The target is a bacterial endonuclease: MNTFEKLYKELKRKYGPPKGQWSLWCKRPKTNKERGKVIIGAILTQRTNWRNVELAIKNLNQAKINSLQDIFRRGPKKIENLIKPSGFYKAKAQYLFNLAKFIIKNYGSLEKMKKEKTEKLKEELLQLKGIGPETADSILLYALDKPIFVIDEYTRRLVKKRKLAKNLSYNFLQKLFEKNLRKDFKLYQDFHALIVIDGKARFG

The starting binder is a nanobody, numbered sequentially rather than by an antibody scheme: QLQLVESGGGLVQAGGSMRLSCAASGSILFYQMGWHRQAPGKQRELVAAISGGKPEYDDSVKGRFTISRDNTKNTVYLQMNSLKVEDTAVYYCARRVSGIFSDLYWGQGTQVTVSS

All structures and binding effects here are computed predictions, not measurements.

## Variant 1: F30N/F101I

Binder F30, in CDR1, grazes target E153, R157, K160 and L168. F101, in CDR3, lies against target Q21, W22, W25 and W50, its backbone hydrogen-bonded to K200. For F30N/F101I, we'd expect weaker binding than the starting design's.

I101 keeps the same partners, while N30 only brushes E153. Binder I100 rearranges its contacts, and Q32 loses a hydrogen bond to target R47. Losing either aromatic ring could be the cost. Both changes are dropped.

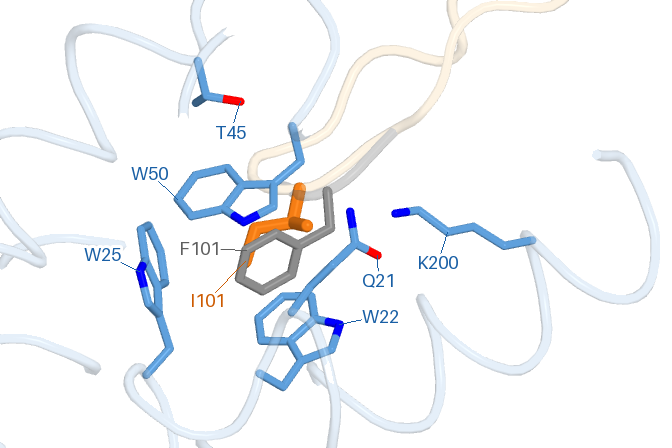
F101I near target Q21, W22, W25 and W50, with the old side chain gray, the new one orange and target residues blue. These views use one predicted model apiece and draw its polar contacts as dashes; the text counts only contacts that most of the models share.

## Variant 2: E56F/F101T

Binder E56, in CDR2, forms a salt bridge with target R47 and touches F88, while F101 faces the target's tryptophans. Predicted engagement wanes sharply with E56F/F101T, so the starting design stays.

No reliable bound structure emerges. Removing a charge pair and putting a small polar residue against aromatic rings are both plausible causes.

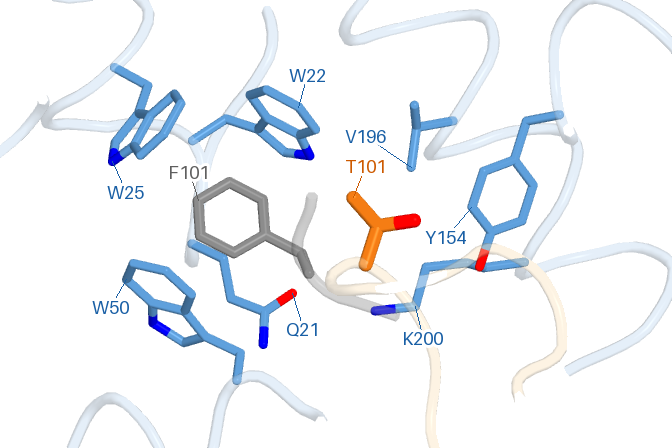
F101T, overlaid on the earlier pose, near target W22, W25, W50 and K200.

## Variant 3: Y57F/F101L

The binder is altered at Y57, a CDR2 residue skimming target F88, and at F101, beside the tryptophans. Its modelled grip stays about as it was, and neither change is kept.

F57 and L101 retain the old contacts. Binder I100 gains target S138 and S102 gains Y154, while Q32 loses its hydrogen bond. Leucine seems an adequate hydrophobic substitute here.

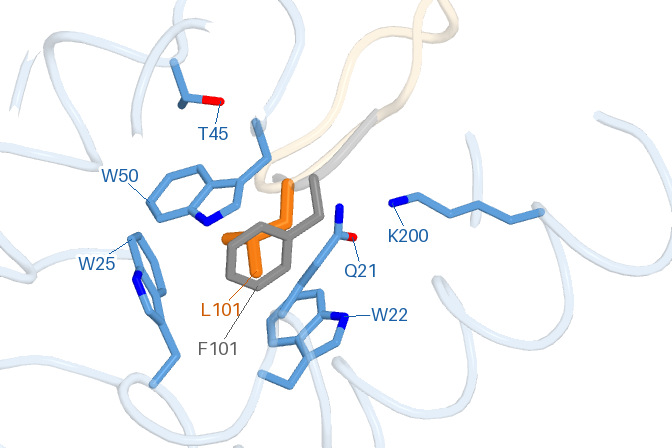
F101L among target Q21, W22, W25 and W50.

## Variant 4: R96I/F101V

Here R96I/F101V is examined. Binder R96, in CDR3, hydrogen-bonds to the backbones of target T45 and T48 and lies along R47; F101 covers the tryptophans. Computed binding is greatly diminished, and the pair is discarded.

The binder cannot be placed with confidence. Isoleucine lacks arginine's side-chain hydrogen-bond donors and valine covers less than phenylalanine, so either may matter.

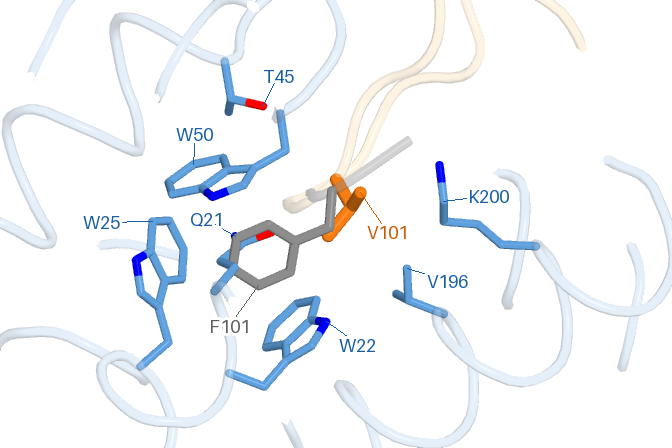
F101V with target W22, W25, W50 and V196.

## Variant 5: Q32E/I100L

Binder Q32, in CDR1, touches target R47 and hydrogen-bonds to its backbone. I100, in CDR3, rests against target W22 and W25. What Q32E/I100L does to predicted binding is improve it, making this the best design so far.

E32 forms a salt bridge with R47. L100 keeps both tryptophans and reaches target Y142 and H192, and binder S102 meets Y154. Charge pairing and a fuller hydrophobic fit may both contribute.

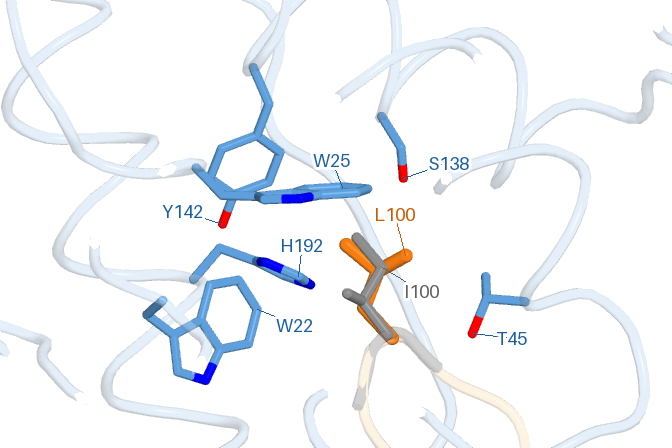
I100L with target W22, W25, Y142 and H192.

## Variant 6: F101L/L104Q

Binder F101 sits against the target's tryptophans, and L104, also in CDR3, touches target N49. For F101L/L104Q, we'd expect far weaker binding than for the best design so far, which stays.

L101 adds backbone hydrogen bonds to target Q21 and T45, and Q104 bonds to N49, while binder A49 leaves target F88. These contacts do not explain so large a drop. Leucine's tolerance in variant 3 casts suspicion on Q104, though the backgrounds differ.

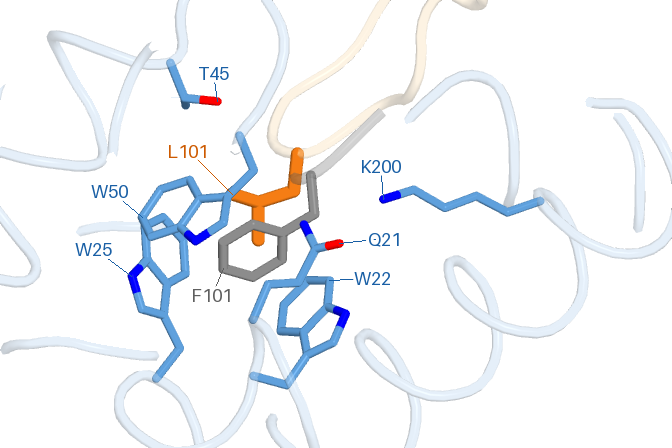
F101L with target Q21, W22, W25, T45 and W50.

## Variant 7: E56S/G99L

Binder E56 pairs with target R47 and touches F88. G99, in CDR3, lightly contacts target E134, D152 and Y154. Modelled engagement falls steeply with E56S/G99L, and neither change is kept.

The bound arrangement is uncertain. Serine cannot supply the salt bridge, and leucine may crowd the site or restrict a loop shape that glycine allows.

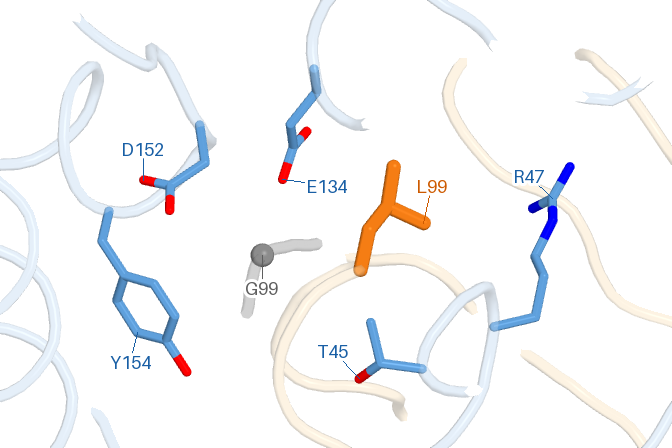
G99L, overlaid on the earlier pose, near target E134, D152 and Y154.

## Variant 8: S51W/D103Y

The binder is altered at S51 in CDR2, which grazes target R47, and at D103 in CDR3, which forms a salt bridge with target K200. Its predicted grip is much loosened, so the pair is dropped.

There is no dependable structure to inspect. Tyrosine removes the charge facing K200, and tryptophan may be too bulky near R47.

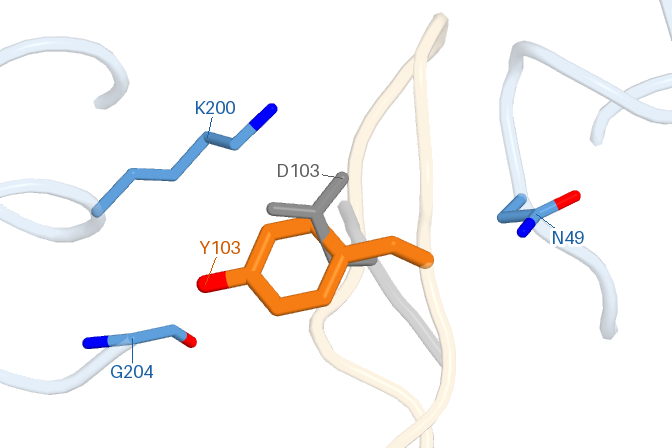
D103Y, overlaid on the earlier pose, near target N49, K200 and G204.

## Variant 9: R96Y/S98V

Here R96Y/S98V is examined. Binder R96 lies along target R47 and bonds to the T48 backbone, while S98, in CDR3, shares a backbone-to-backbone hydrogen bond with target E153. Expected binding is severely diminished, and both changes are discarded.

No trustworthy placement results. Tyrosine probably cannot reproduce arginine's flexible hydrogen bonding, and branched valine could distort the loop.

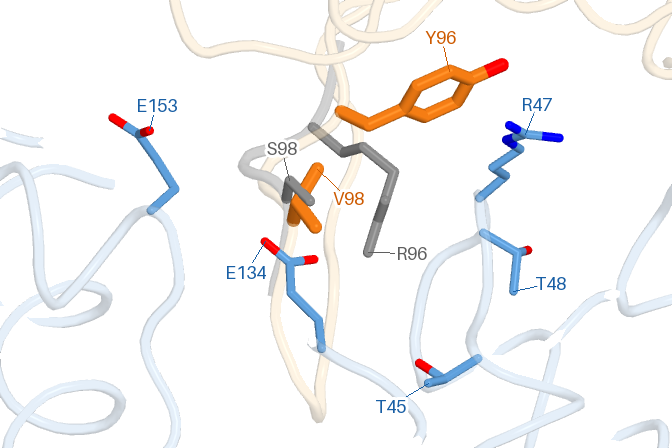
R96Y/S98V with target R47, T48, E134 and E153.

## Variant 10: Y57I/R96E

Binder Y57 only brushes target F88, whereas R96 engages R47 and T48. What Y57I/R96E does to computed binding is reduce it greatly, leaving variant 5 the best design so far.

The contacts cannot be read reliably. Glutamate would offer negative charge to backbone carbonyls that suit a donor, although Y57I may also contribute.

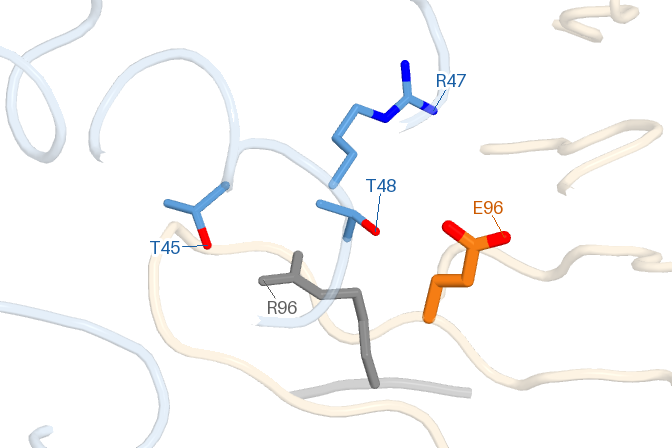
R96E beside target T45, R47 and T48.

## Variant 11: F30H/L100Y

Binder F30 now bonds through its backbone to target R157, and L100 nestles against W22, W25, Y142 and H192. For F30H/L100Y, we'd expect much weaker binding, so neither is carried forward.

H30 keeps the backbone bond. Y100 lies instead against target A42, T45, Q46, E134, T135 and S138, and binder R96 loses T48. The larger ring may rearrange CDR3 at a cost its new contacts cannot repay, but its effect is not isolated.

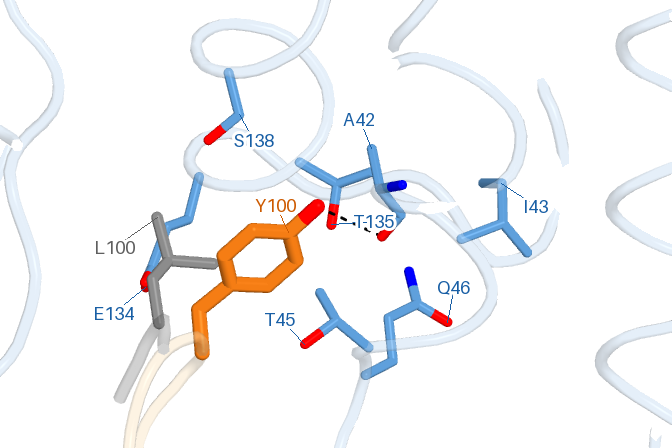
L100Y near target A42, T45, E134 and S138, with the old binder overlaid on the new pose.

## Variant 12: S98R/L104F

Binder S98 bonds to the backbone of target E153, and L104 touches target N49. Predicted engagement intensifies with S98R/L104F, which becomes the best design so far.

R98 preserves the backbone bond and adds a salt bridge to target E134, while F104 spans T48 and N49. The gain could come from a positive charge near acidic residues, from the ring's broader surface, or both.

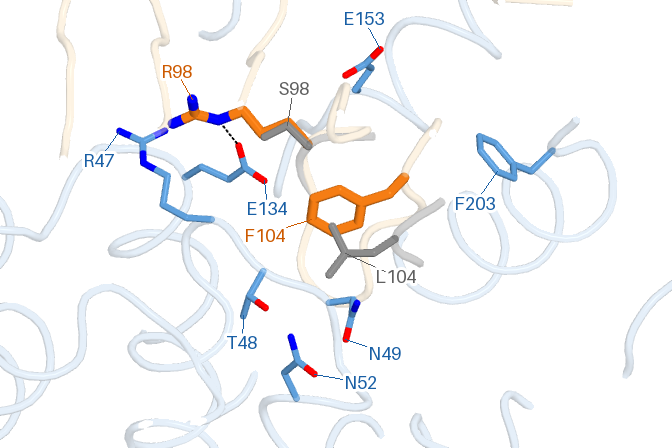
S98R/L104F with target T48, N49, E134 and E153.

## Variant 13: S51D/E56D

The binder is altered at S51, at the fringe of target R47, and at E56, which pairs with R47 and touches F88. Its modelled grip tightens, and both changes are carried forward.

D56 keeps the salt bridge and rests against R47 and F88; D51 makes no lasting contact. Binder F30 gains a hydrogen bond to target R157, R95 gains one to the F203 backbone, and L100 reaches T45, though R98 loses its salt bridge. A shorter acid or extra negative charge near R47 may seat the binder better.

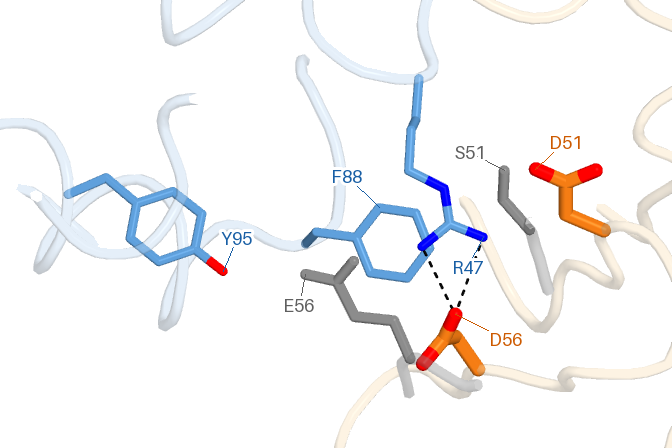
S51D/E56D with target R47, F88 and Y95.

## Variant 14: Y31R/S102N

Here Y31R/S102N is examined. Binder Y31, in CDR1, leans on target R157 and hydrogen-bonds to it, and S102, in CDR3, touches target Y154. Predicted binding is diminished, and the pair is dropped.

The binder shifts. R31 forms a salt bridge with target E153, and N102 bonds to the T45 and T48 backbones. However, binder F30, R95 and R96 lose hydrogen bonds, and R95, now paired with E153, approaches the like-charged R157. The new interactions seem to displace more useful ones.

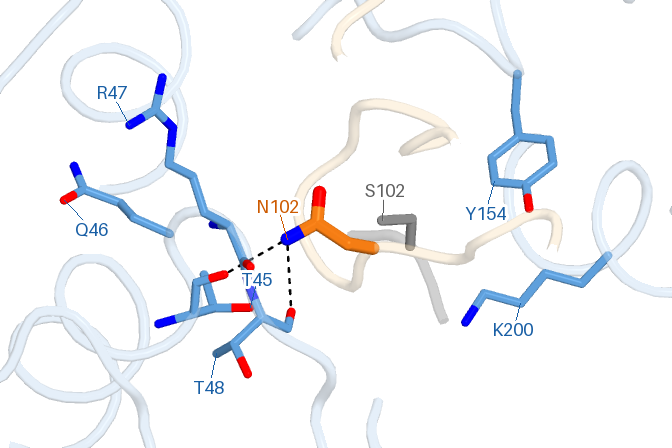
S102N with target T45, T48 and Y154.

## Variant 15: E32W/D103Q

Binder E32 and D103 form salt bridges with target R47 and K200, respectively. What E32W/D103Q does to expected binding is reduce it sharply, so neither change stays.

W32 finds no stable partner, and Q103 merely skims target N49 and G204. The lost charge pairs are the likely cause, though their shares cannot be separated.

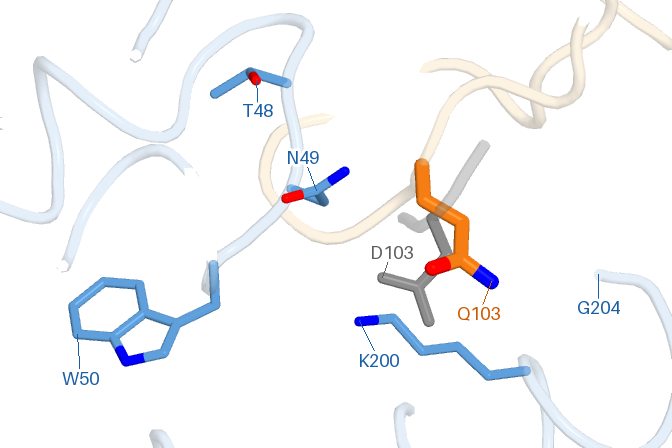
D103Q with target N49, K200 and G204.

## Variant 16: R96F/G99H

Binder R96 contacts target R47 and the T48 backbone, while G99 grazes R47 and E134. For R96F/G99H, we'd expect far weaker binding than for the best design so far, which is retained.

No convincing complex forms in the prediction. Phenylalanine's ring cannot donate arginine's hydrogen bond, and histidine may not fit where glycine does.

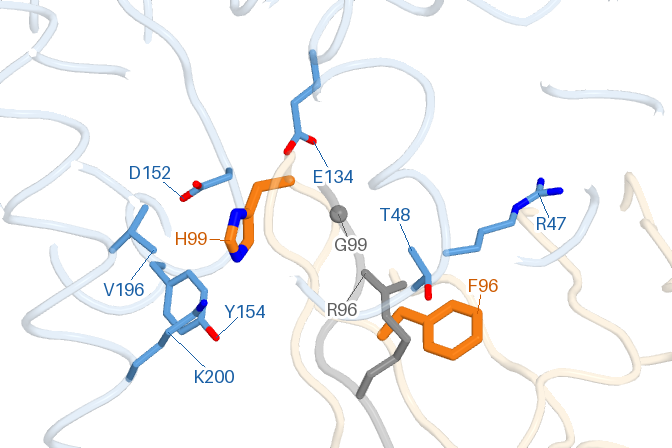
R96F/G99H with target R47, T48, E134 and D152.

## The resulting design

The overall best is variant 13, carrying Q32E/S51D/E56D/S98R/I100L/L104F. It is predicted to bind far better than the start, with a confidently modelled interface.

Its sequence is: QLQLVESGGGLVQAGGSMRLSCAASGSILFYEMGWHRQAPGKQRELVAAIDGGKPDYDDSVKGRFTISRDNTKNTVYLQMNSLKVEDTAVYYCARRVRGLFSDFYWGQGTQVTVSS

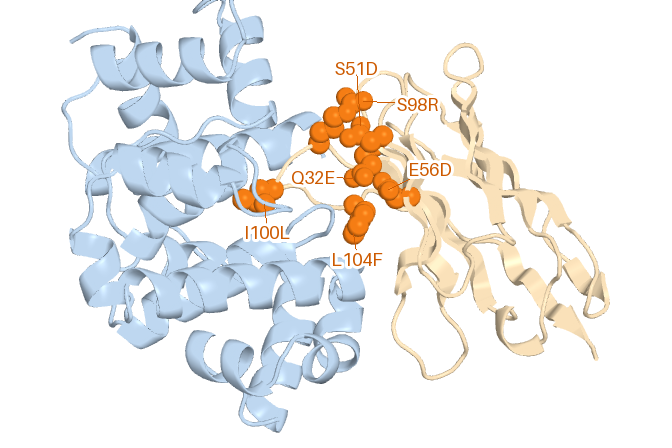
The final complex, with the target pale blue, the binder pale orange and side chains that differ from the start as orange spheres.

The predictions favor acidic binder residues facing the target's basic ones: E32 and D56 at R47, D103 at K200, and the untested framework D59 at K90. They also favor a hydrophobic CDR3 tip. In the final model, binder L100 lies against target T45, Q46 and E134, and F101 against W22, W25, E134, D152, H192 and V196. Around that tip, the favored binder has R96 bonding to the target's T48 backbone, aromatic F104 over T48 and N49, Y31 against R157, and glycine at 99.

Because the changes come in pairs, lessons about single positions remain inferences. The predictions argue against replacing binder R96, removing the acids at 32, 56 or 103, enlarging G99, placing tyrosine at 100, or shrinking F101 to valine or threonine.